# A minibinder at the strand edge of ferrous iron transport protein A

A histidine is the only aromatic residue at this site on ferrous iron transport protein A from Rhodobacterales. It sits among strands flanked by helices, and the binder that meets them is a 94-residue miniprotein.

Target sequence: MSQFRLTQSAGSTASDGHCPLAKAQVGTRYFIHSLGDNFENRLELMAAGLAPDQEIDVLSVCQRRHCVVACGPIRAAIGADLAHCVTLRACDVRGEASS

Starting binder: SKSSLKKVEILAGIYSKEEIAKIVIDAIKQGKFVKIIALKKNIVKIIFDSKGNEIAEVKLKNGETAEDLFDFIIKLIEKNKVSGKFILVPNKLN

Predicted complex (target, then binder):
Amino acid sequence: MSQFRLTQSAGSTASDGHCPLAKAQVGTRYFIHSLGDNFENRLELMAAGLAPDQEIDVLSVCQRRHCVVACGPIRAAIGADLAHCVTLRACDVRGEASS
Amino acid sequence: SKSSLKKVEILAGIYSKEEIAKIVIDAIKQGKFVKIIALKKNIVKIIFDSKGNEIAEVKLKNGETAEDLFDFIIKLIEKNKVSGKFILVPNKLN
Repeated sequence: MSQFRLTQSAGSTASDGHCPLAKAQVGTRYFIHSLGDNFENRLELMAAGLAPDQEIDVLSVCQRRHCVVACGPIRAAIGADLAHCVTLRACDVRGEASS
Repeated sequence: SKSSLKKVEILAGIYSKEEIAKIVIDAIKQGKFVKIIALKKNIVKIIFDSKGNEIAEVKLKNGETAEDLFDFIIKLIEKNKVSGKFILVPNKLN
């Protein structure tokens, strides 16, 4: 019986950095972990200025409809079907690798 | 490309935010991947596929801005519980 570990977001990069954009915490900074496996989605997201390992601010989340993000020089509203496919690292840091 | 893609050509011109929003919402409901990019304060580029083959460049009616359009589309998406694949970019890319 493994000891209960409810606080799985305790700073390990393997368990804490991967959440879908659709479920991201507003006002939190993340790094984009993945744009998903769909080639078309990746192309469109990259063309809009979103890329893996890029820092992203989540400005608002409406889980069933859209998310608003800031990424570099752009702000974008992303539809829910895309936001569920994009994953983020909440804390890709052992020491704030970027700031 | 395909003759059915010509529908995008009739979007070129001057439209109200309500007219553009209806077209965009309908396209999202049909399962299309829709991107809208502000080119200028009152001009947007609308892309209906990932290859860029269905592109419309439209000017908003006097007094309306791309931000007005994006706000209106977002409100309609929320009110009508529309989901789908879309990207709205109200700022210009640098």

Every outcome here comes from scoring the interface of a predicted structure, so neither structures nor outcomes are measured. Each mutant is made from the template, meaning the best design so far, and compared with it. All edits are in the binder.

## The fourth strand and its flanking loops

The first mutant combines E78V, I87L and L93Y. Glu78, on the binder's second helix, contacts target Cys62, Arg65 and His66 and hydrogen-bonds to the histidine. Binder Ile87, on the fourth strand, rests against target Glu44, Leu45, Ala48 and Leu82, while binder Leu93 has no lasting contact.

The mutant scores level with the template, which stays. Val78 only grazes target Cys62 and His66, Leu87 meets target Leu45 and Ile78, and Tyr93 brushes target Pro73. The lost hydrogen bond may matter little, or another edit may compensate.

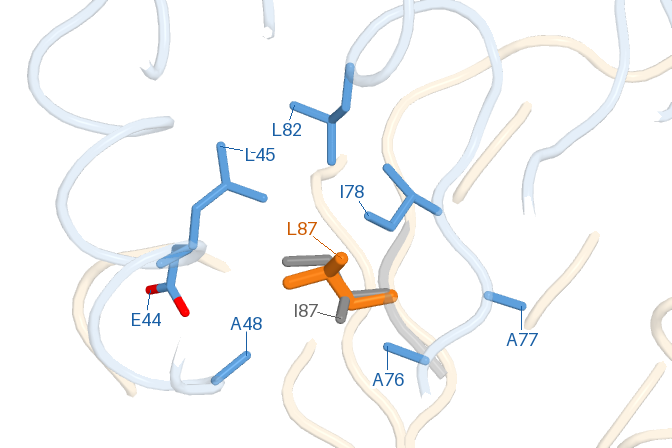
I87L near target Glu44, Leu45, Ile78 and Leu82, with the old side chain gray, the new one orange and target residues blue. In every panel, a dashed line is a polar contact in that particular model; only those that persist from model to model count as bonds in the text.

K85G removes a side chain from the loop leading into the fourth strand. The lysine hydrogen-bonds to target Asn41 and lies against target Leu82. Predicted binding is weaker, and the mutant cannot be placed reliably. Glycine probably gives up those contacts and also loosens the backbone.

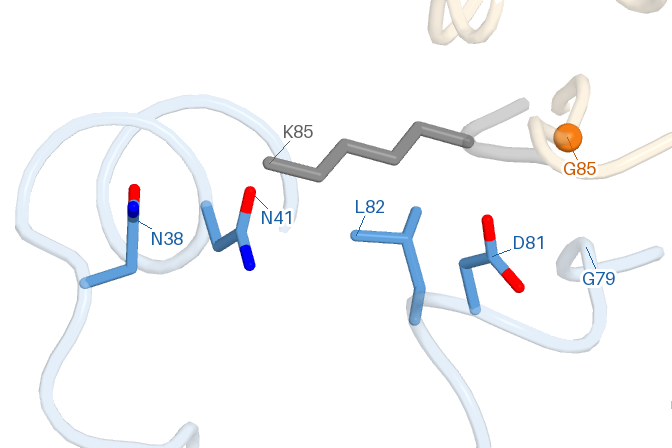
K85G overlaid on the template's pose, near target Asn41, Asp81 and Leu82.

Next come V82I, L88E and V89L. Binder Leu88 pairs its backbone with target Ala77 and packs against it. Binder Val82 lightly touches target Arg64 and Arg65, as binder Val89 does target Ala48, Arg75 and Ala76. This mutant scores far below the template, with no dependable pose. Burying a charge at position 88 is a plausible cause, though that edit is not isolated.

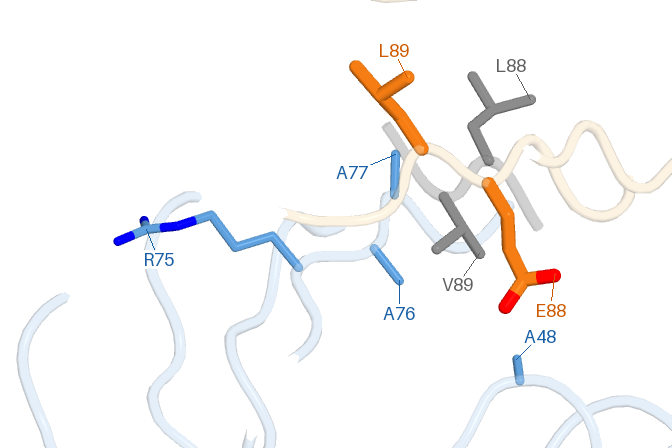
L88E and V89L overlaid on the template's pose, beside target Ala48, Arg75, Ala76 and Ala77.

S4K, L93Y and N94W alter the binder's ends, where only Asn94 of the three has a stable contact, with target Pro73. The mutant is predicted to bind more tightly and becomes the template, carrying all three edits forward.

None of the new side chains holds on to the target. Instead, binder Asn91 gains a hydrogen bond to the backbone of target Pro73, while binder Glu78 leaves target Arg65. The benefit may be indirect, through a repositioned tail.

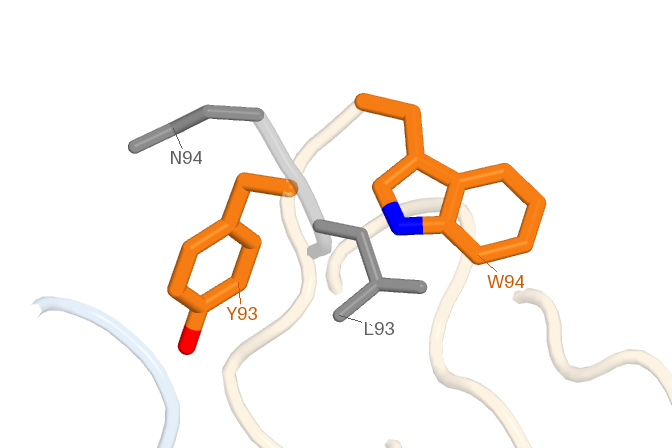
N94W and L93Y, with the old binder overlaid on the new pose and no target residue close enough to draw.

S83Y, K85L and N91I bracket the fourth strand. Binder Ser83 skims target Arg64, Ala80 and Asp81, and binder Lys85 contacts target Asn41 and Leu82. Binder Asn91 has its new hydrogen bond and leans on target Ile74. Predicted binding is much weaker, and the pose is uncertain. Leucine and isoleucine cannot make the side-chain hydrogen bonds they replace, which may contribute.

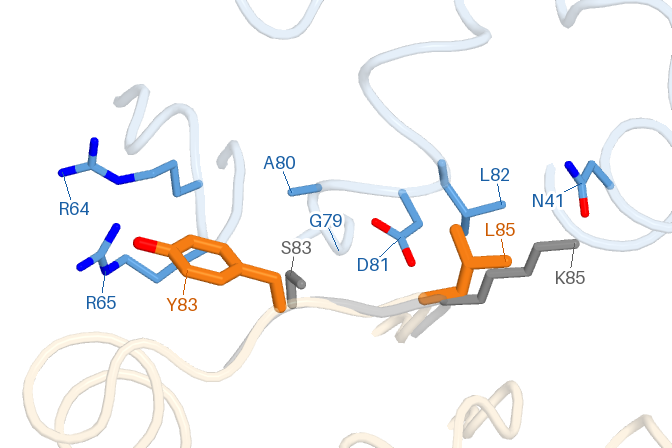
K85L and S83Y overlaid on the template's pose, near target Asn41, Arg64, Asp81 and Leu82.

Another mutant joins S83Y and N91E, at two of those same positions, with F86Y. Binder Phe86 nestles against target His66, Ile78 and Gly79 and pairs its backbone with the glycine. The result is far inferior by the score, and no trustworthy pose emerges. An added hydroxyl might fit poorly there, but either companion edit could be responsible.

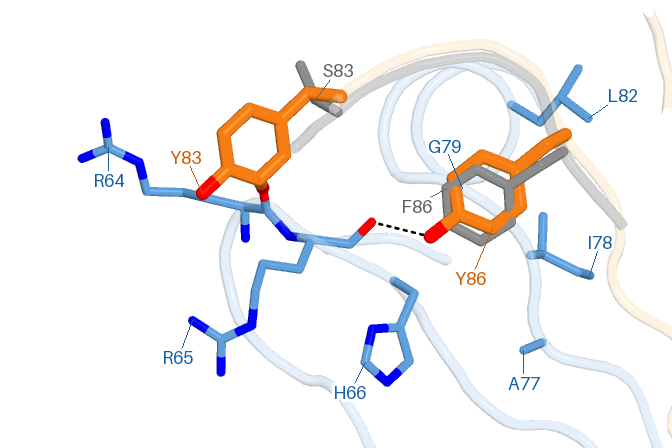
F86Y and S83Y beside target Arg65, His66, Ile78 and Gly79.

V82D, K85M and N91K redistribute charge. The valine brushes target Arg64 and Arg65, the lysine hydrogen-bonds to target Asn41, and the asparagine to target Pro73. The mutant is predicted to bind far more weakly, and its placement is unresolved. Methionine keeps much of lysine's length without its amine, so lost polar contacts are one possible explanation.

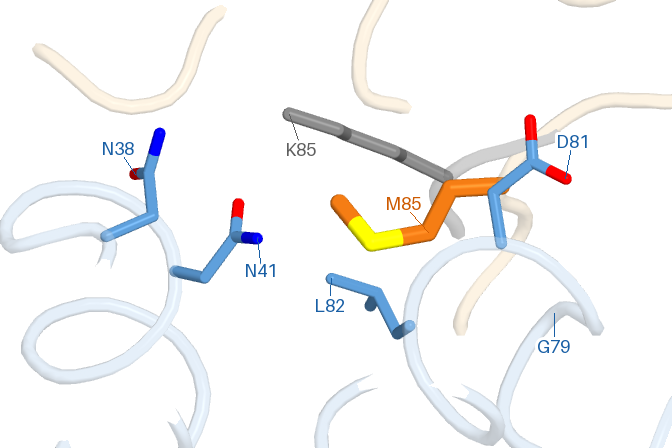
K85M overlaid on the template's pose, near target Asn41, Asp81 and Leu82.

Y93L alone restores the original leucine in the binder's tail, where the tyrosine has no persistent target contact. It scores below the template. Leucine makes no stable contact either, but binder Asn91 loses its hydrogen bond to target Pro73. This suggests that tyrosine helps in this template by influencing how the nearby chain lies.

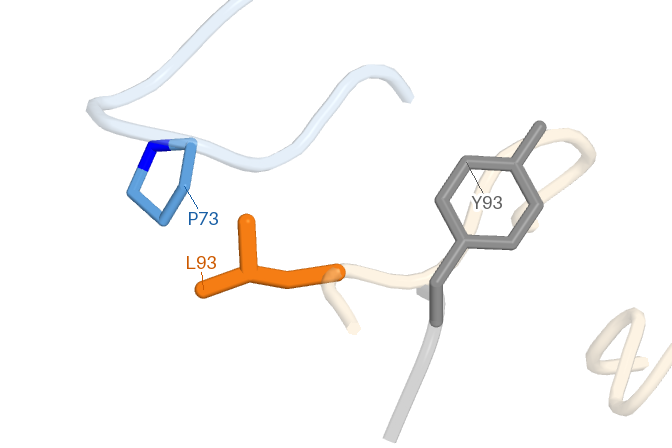
Y93L near target Pro73.

## The strand pairing and the packing on either side

F33M, E78R and L88M span the interface. Phe33, on the binder's first strand, covers target Asn41, Glu44 and Leu82. Binder Glu78 meets target Cys62 and His66, and binder Leu88 pairs with target Ala77. Predicted binding is far weaker, with no reliable pose to inspect. Arginine near target Arg65 could be repelled, and flexible methionines could pack less well.

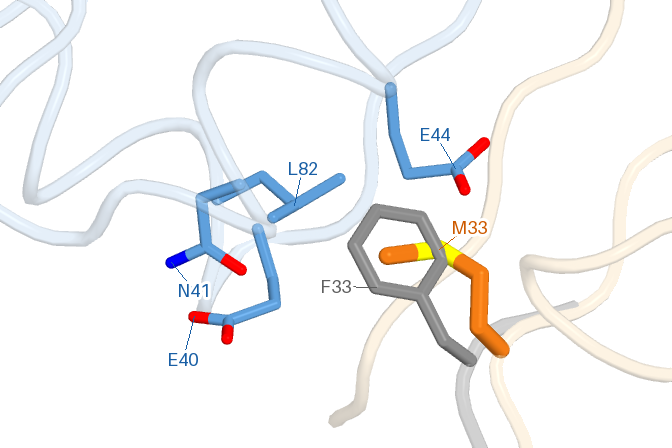
F33M beside target Glu40, Asn41, Glu44 and Leu82.

P90F replaces a proline in the binder's fourth strand that rests against target Arg75. The mutant is far superior by the score, so Phe90 is carried forward in a new template.

Phe90 forms a backbone hydrogen bond with target Arg75. Proline has no amide hydrogen to donate and fits poorly in a regular strand, so removing it probably lets the pairing extend. The surrounding interface shifts too. Binder Phe70 reaches target Arg75, binder Phe33 trades target Asn41 and Leu82 for Ala47 and Ala48, and binder Lys35 loses its salt bridge to target Glu44.

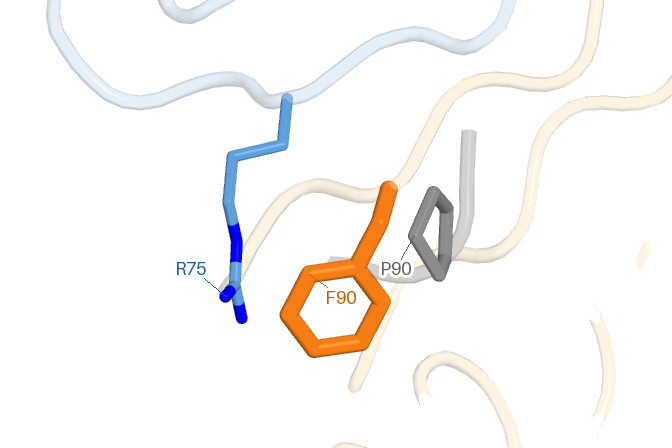
P90F beside target Arg75.

F70L, I87V and F90L each shrink a hydrophobic side chain. Both phenylalanines contact target Arg75, and the isoleucine sits against target Glu44, Leu45 and Leu82. The mutant scores far below the template.

Leu70 and Val87 make only glancing contacts, while Leu90 keeps the backbone bond. Binder Phe33 slips off target Ala47 and Ala48, and binder Lys35 regains its salt bridge. Strand pairing apparently needs enough bulk around it, although the loss cannot be assigned to one edit.

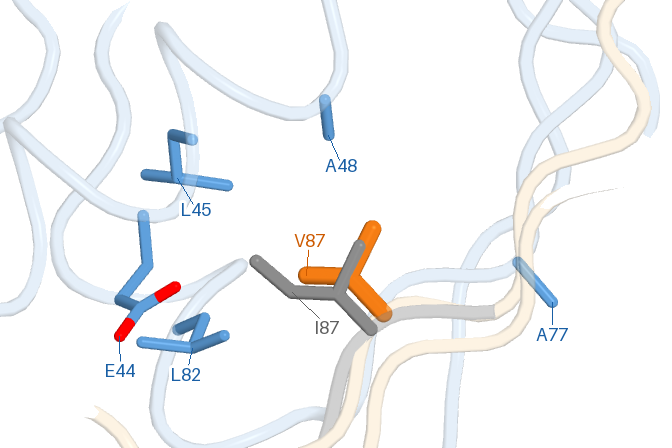
I87V among target Glu44, Leu45, Ala48, Ala77 and Leu82.

G84A adds a methyl group to the binder's loop, where the glycine makes backbone hydrogen bonds with target Ala80 and Asp81. This mutant is predicted to bind much more weakly. Ala84 loses those bonds and merely grazes target Gly79, Ala80 and Asp81, and binder Lys81 leaves target Arg65. The close approach probably requires glycine's small size or its unusual backbone angles.

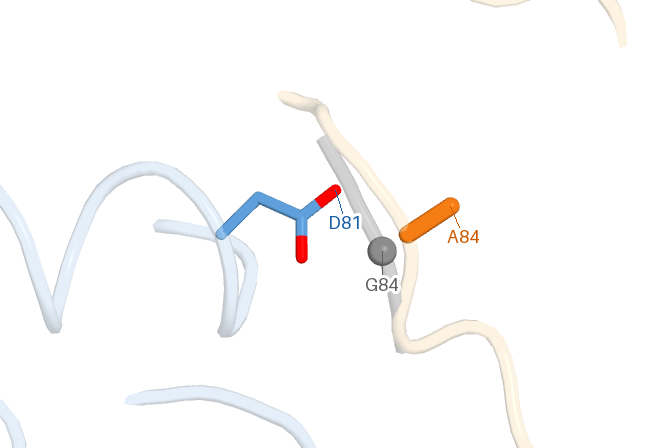
G84A beside target Asp81.

## The binder's helices and the middle of the interface

V24I and N80E change the binder's helices, and W94N restores its original last residue. None of the three positions has a lasting target contact. Predicted binding is essentially unchanged, and the template stays. The replacements also remain free of stable contacts, which suggests that Trp94 is dispensable in this template.

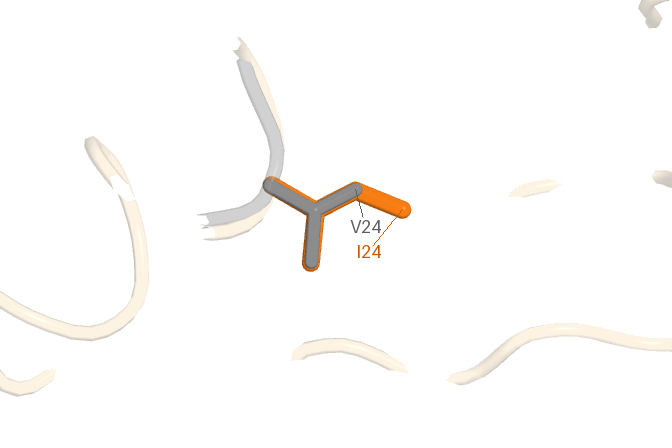
V24I, with no target residue close enough to draw.

E78K, S83F and F86T come together next. Binder Glu78 touches target Cys62 and His66, binder Ser83 touches target Arg65, and binder Phe86 lies across target His66, Ala77, Ile78 and Gly79. By the score, the mutant is far inferior.

Thr86 keeps the backbone bond to target Gly79 but loses the packing. Lys78 contacts target His66 and forms a backbone hydrogen bond to target Arg65, which Phe83 also touches. The missing ring at position 86 is the likeliest cause, though the other edits may contribute.

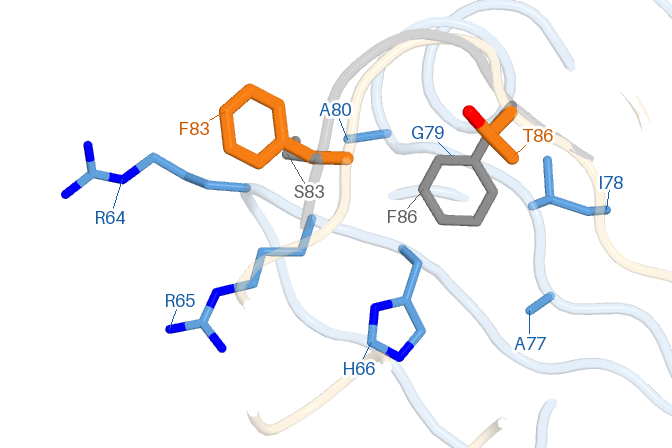
F86T and S83F near target Arg65, His66, Ala77, Ile78 and Gly79.

K79E reverses a charge on the binder's second helix, at a lysine with no regular target partner. The score is about the same, and the edit is not kept. Glutamate finds no partner either, so the position probably faces solvent.

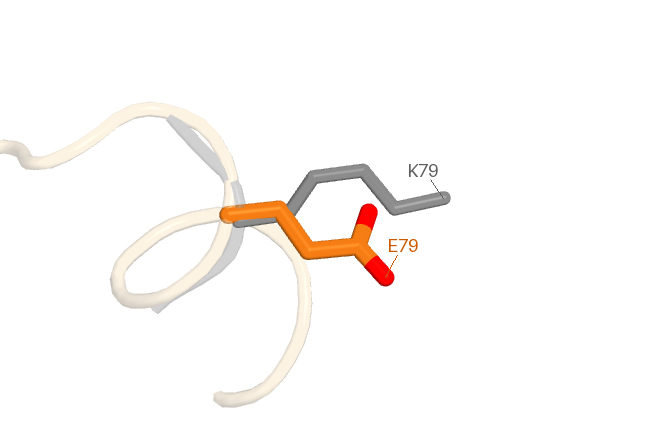
K79E, with no target residue close enough to draw.

F86V changes only the phenylalanine that spans target His66 and Ala77 through Gly79. Predicted binding is much weaker. Val86 loses the backbone bond to target Gly79 and now meets target Glu44, Leu45, Ala48 and Ile78, while binder Gly84 loses its bond to target Ala80. The strand appears to shift, suggesting that the large side chain helps seat it.

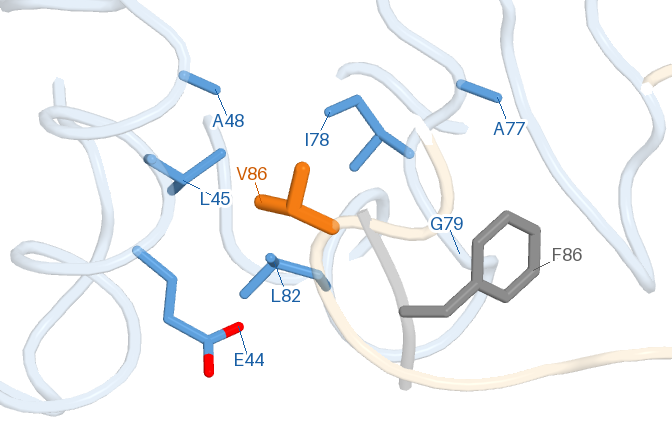
F86V among target Glu44, Leu45, Ala48, Ile78 and Gly79.

## The target helix around Glu44

S50A removes a hydroxyl from a binder loop residue lying against target Glu44. The mutant scores on a par with the template, which is retained. Ala50 keeps the contact, so the hydroxyl seems to add little.

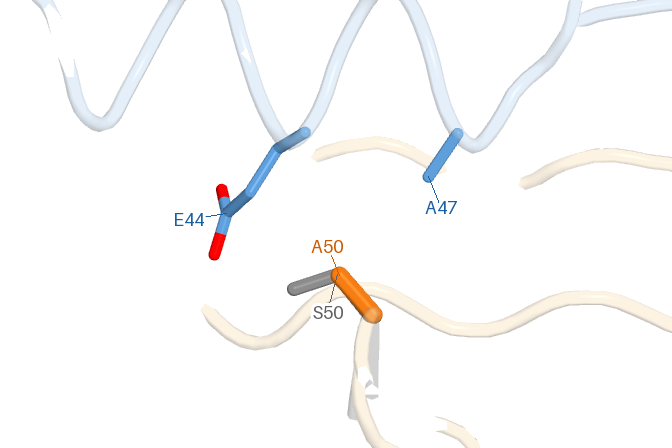
S50A near target Glu44 and Ala47.

F33P, F86M and N91Y change three contacting residues. Binder Phe33 covers target Glu44, Ala47 and Ala48, binder Phe86 occupies its place beside target His66, and binder Asn91 leans on target Ile74. The mutant is predicted to bind far more weakly.

Met86 and Tyr91 preserve their predecessors' contacts, but Pro33 scarcely reaches target Glu44, and binder Ser50 loses it. New hydrogen bonds to the backbone of target Ala80 and Pro73 do not make up the difference. Proline may both remove packing and distort the first strand, although its effect is not isolated.

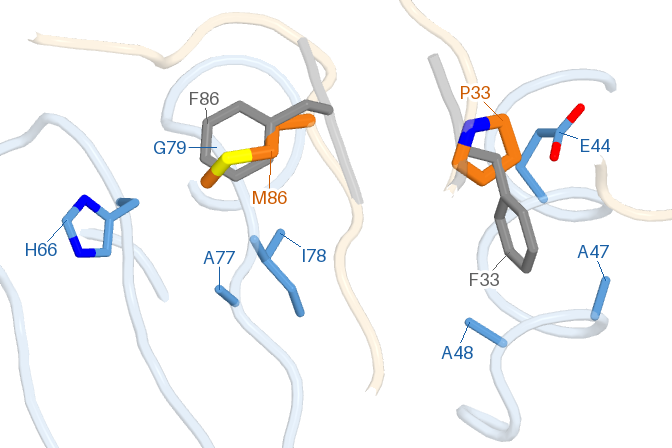
F86M and F33P near target Glu44, Ala47, Ala48, His66 and Ile78.

F33A removes the same ring from the target helix, alongside K35Q and D71M. Binder Lys35 only brushes target Ala47, and binder Asp71 only brushes target Arg75. This mutant scores below the template. None of the new residues keeps a stable contact, though binder Glu67 gains a salt bridge to target Arg75. Uncovering the helix is the probable cost, since the other two residues contribute little contact.

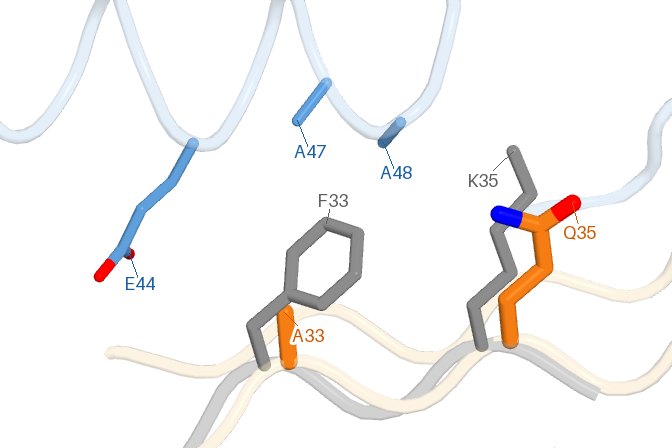
F33A and K35Q beside target Glu44, Ala47 and Ala48.

## The whole interface

The best design is the template formed by P90F, which also carries S4K, L93Y and N94W. It scores far above the starting binder, and its interface is predicted with confidence.

Final binder: SKSKLKKVEILAGIYSKEEIAKIVIDAIKQGKFVKIIALKKNIVKIIFDSKGNEIAEVKLKNGETAEDLFDFIIKLIEKNKVSGKFILVFNKYW

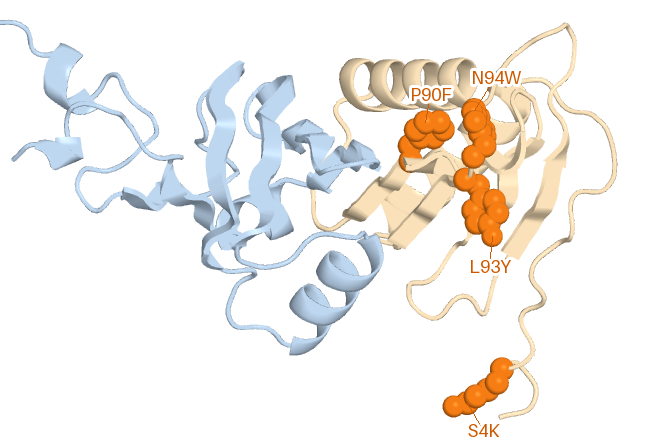
The final complex, with the target pale blue, the binder pale orange and side chains that differ from the start as orange spheres.

The predictions favor a binder strand that pairs along the target's edge, with binder residues 86, 88 and 90 hydrogen-bonding through their backbones to target Gly79, Ala77 and Arg75. Single edits support glycine at binder position 84, phenylalanine over valine at 86, and phenylalanine over proline at 90. In earlier templates, they also support lysine over glycine at 85 and tyrosine over leucine at 93.

Around that strand, the predictions favor substantial hydrophobic side chains: binder Phe33 and Ile87 against the target helix, binder Leu88 against target Ala77, and binder Phe70 against target Arg75. That evidence comes from combined edits, and leucine appears tolerable at 87. The changes to avoid are proline in the pairing strand, a side chain at 84, smaller residues at the packing positions and, less certainly, charge at 88. The edits tried at binder positions 24, 50, 79 and 80 leave predicted binding about where it is.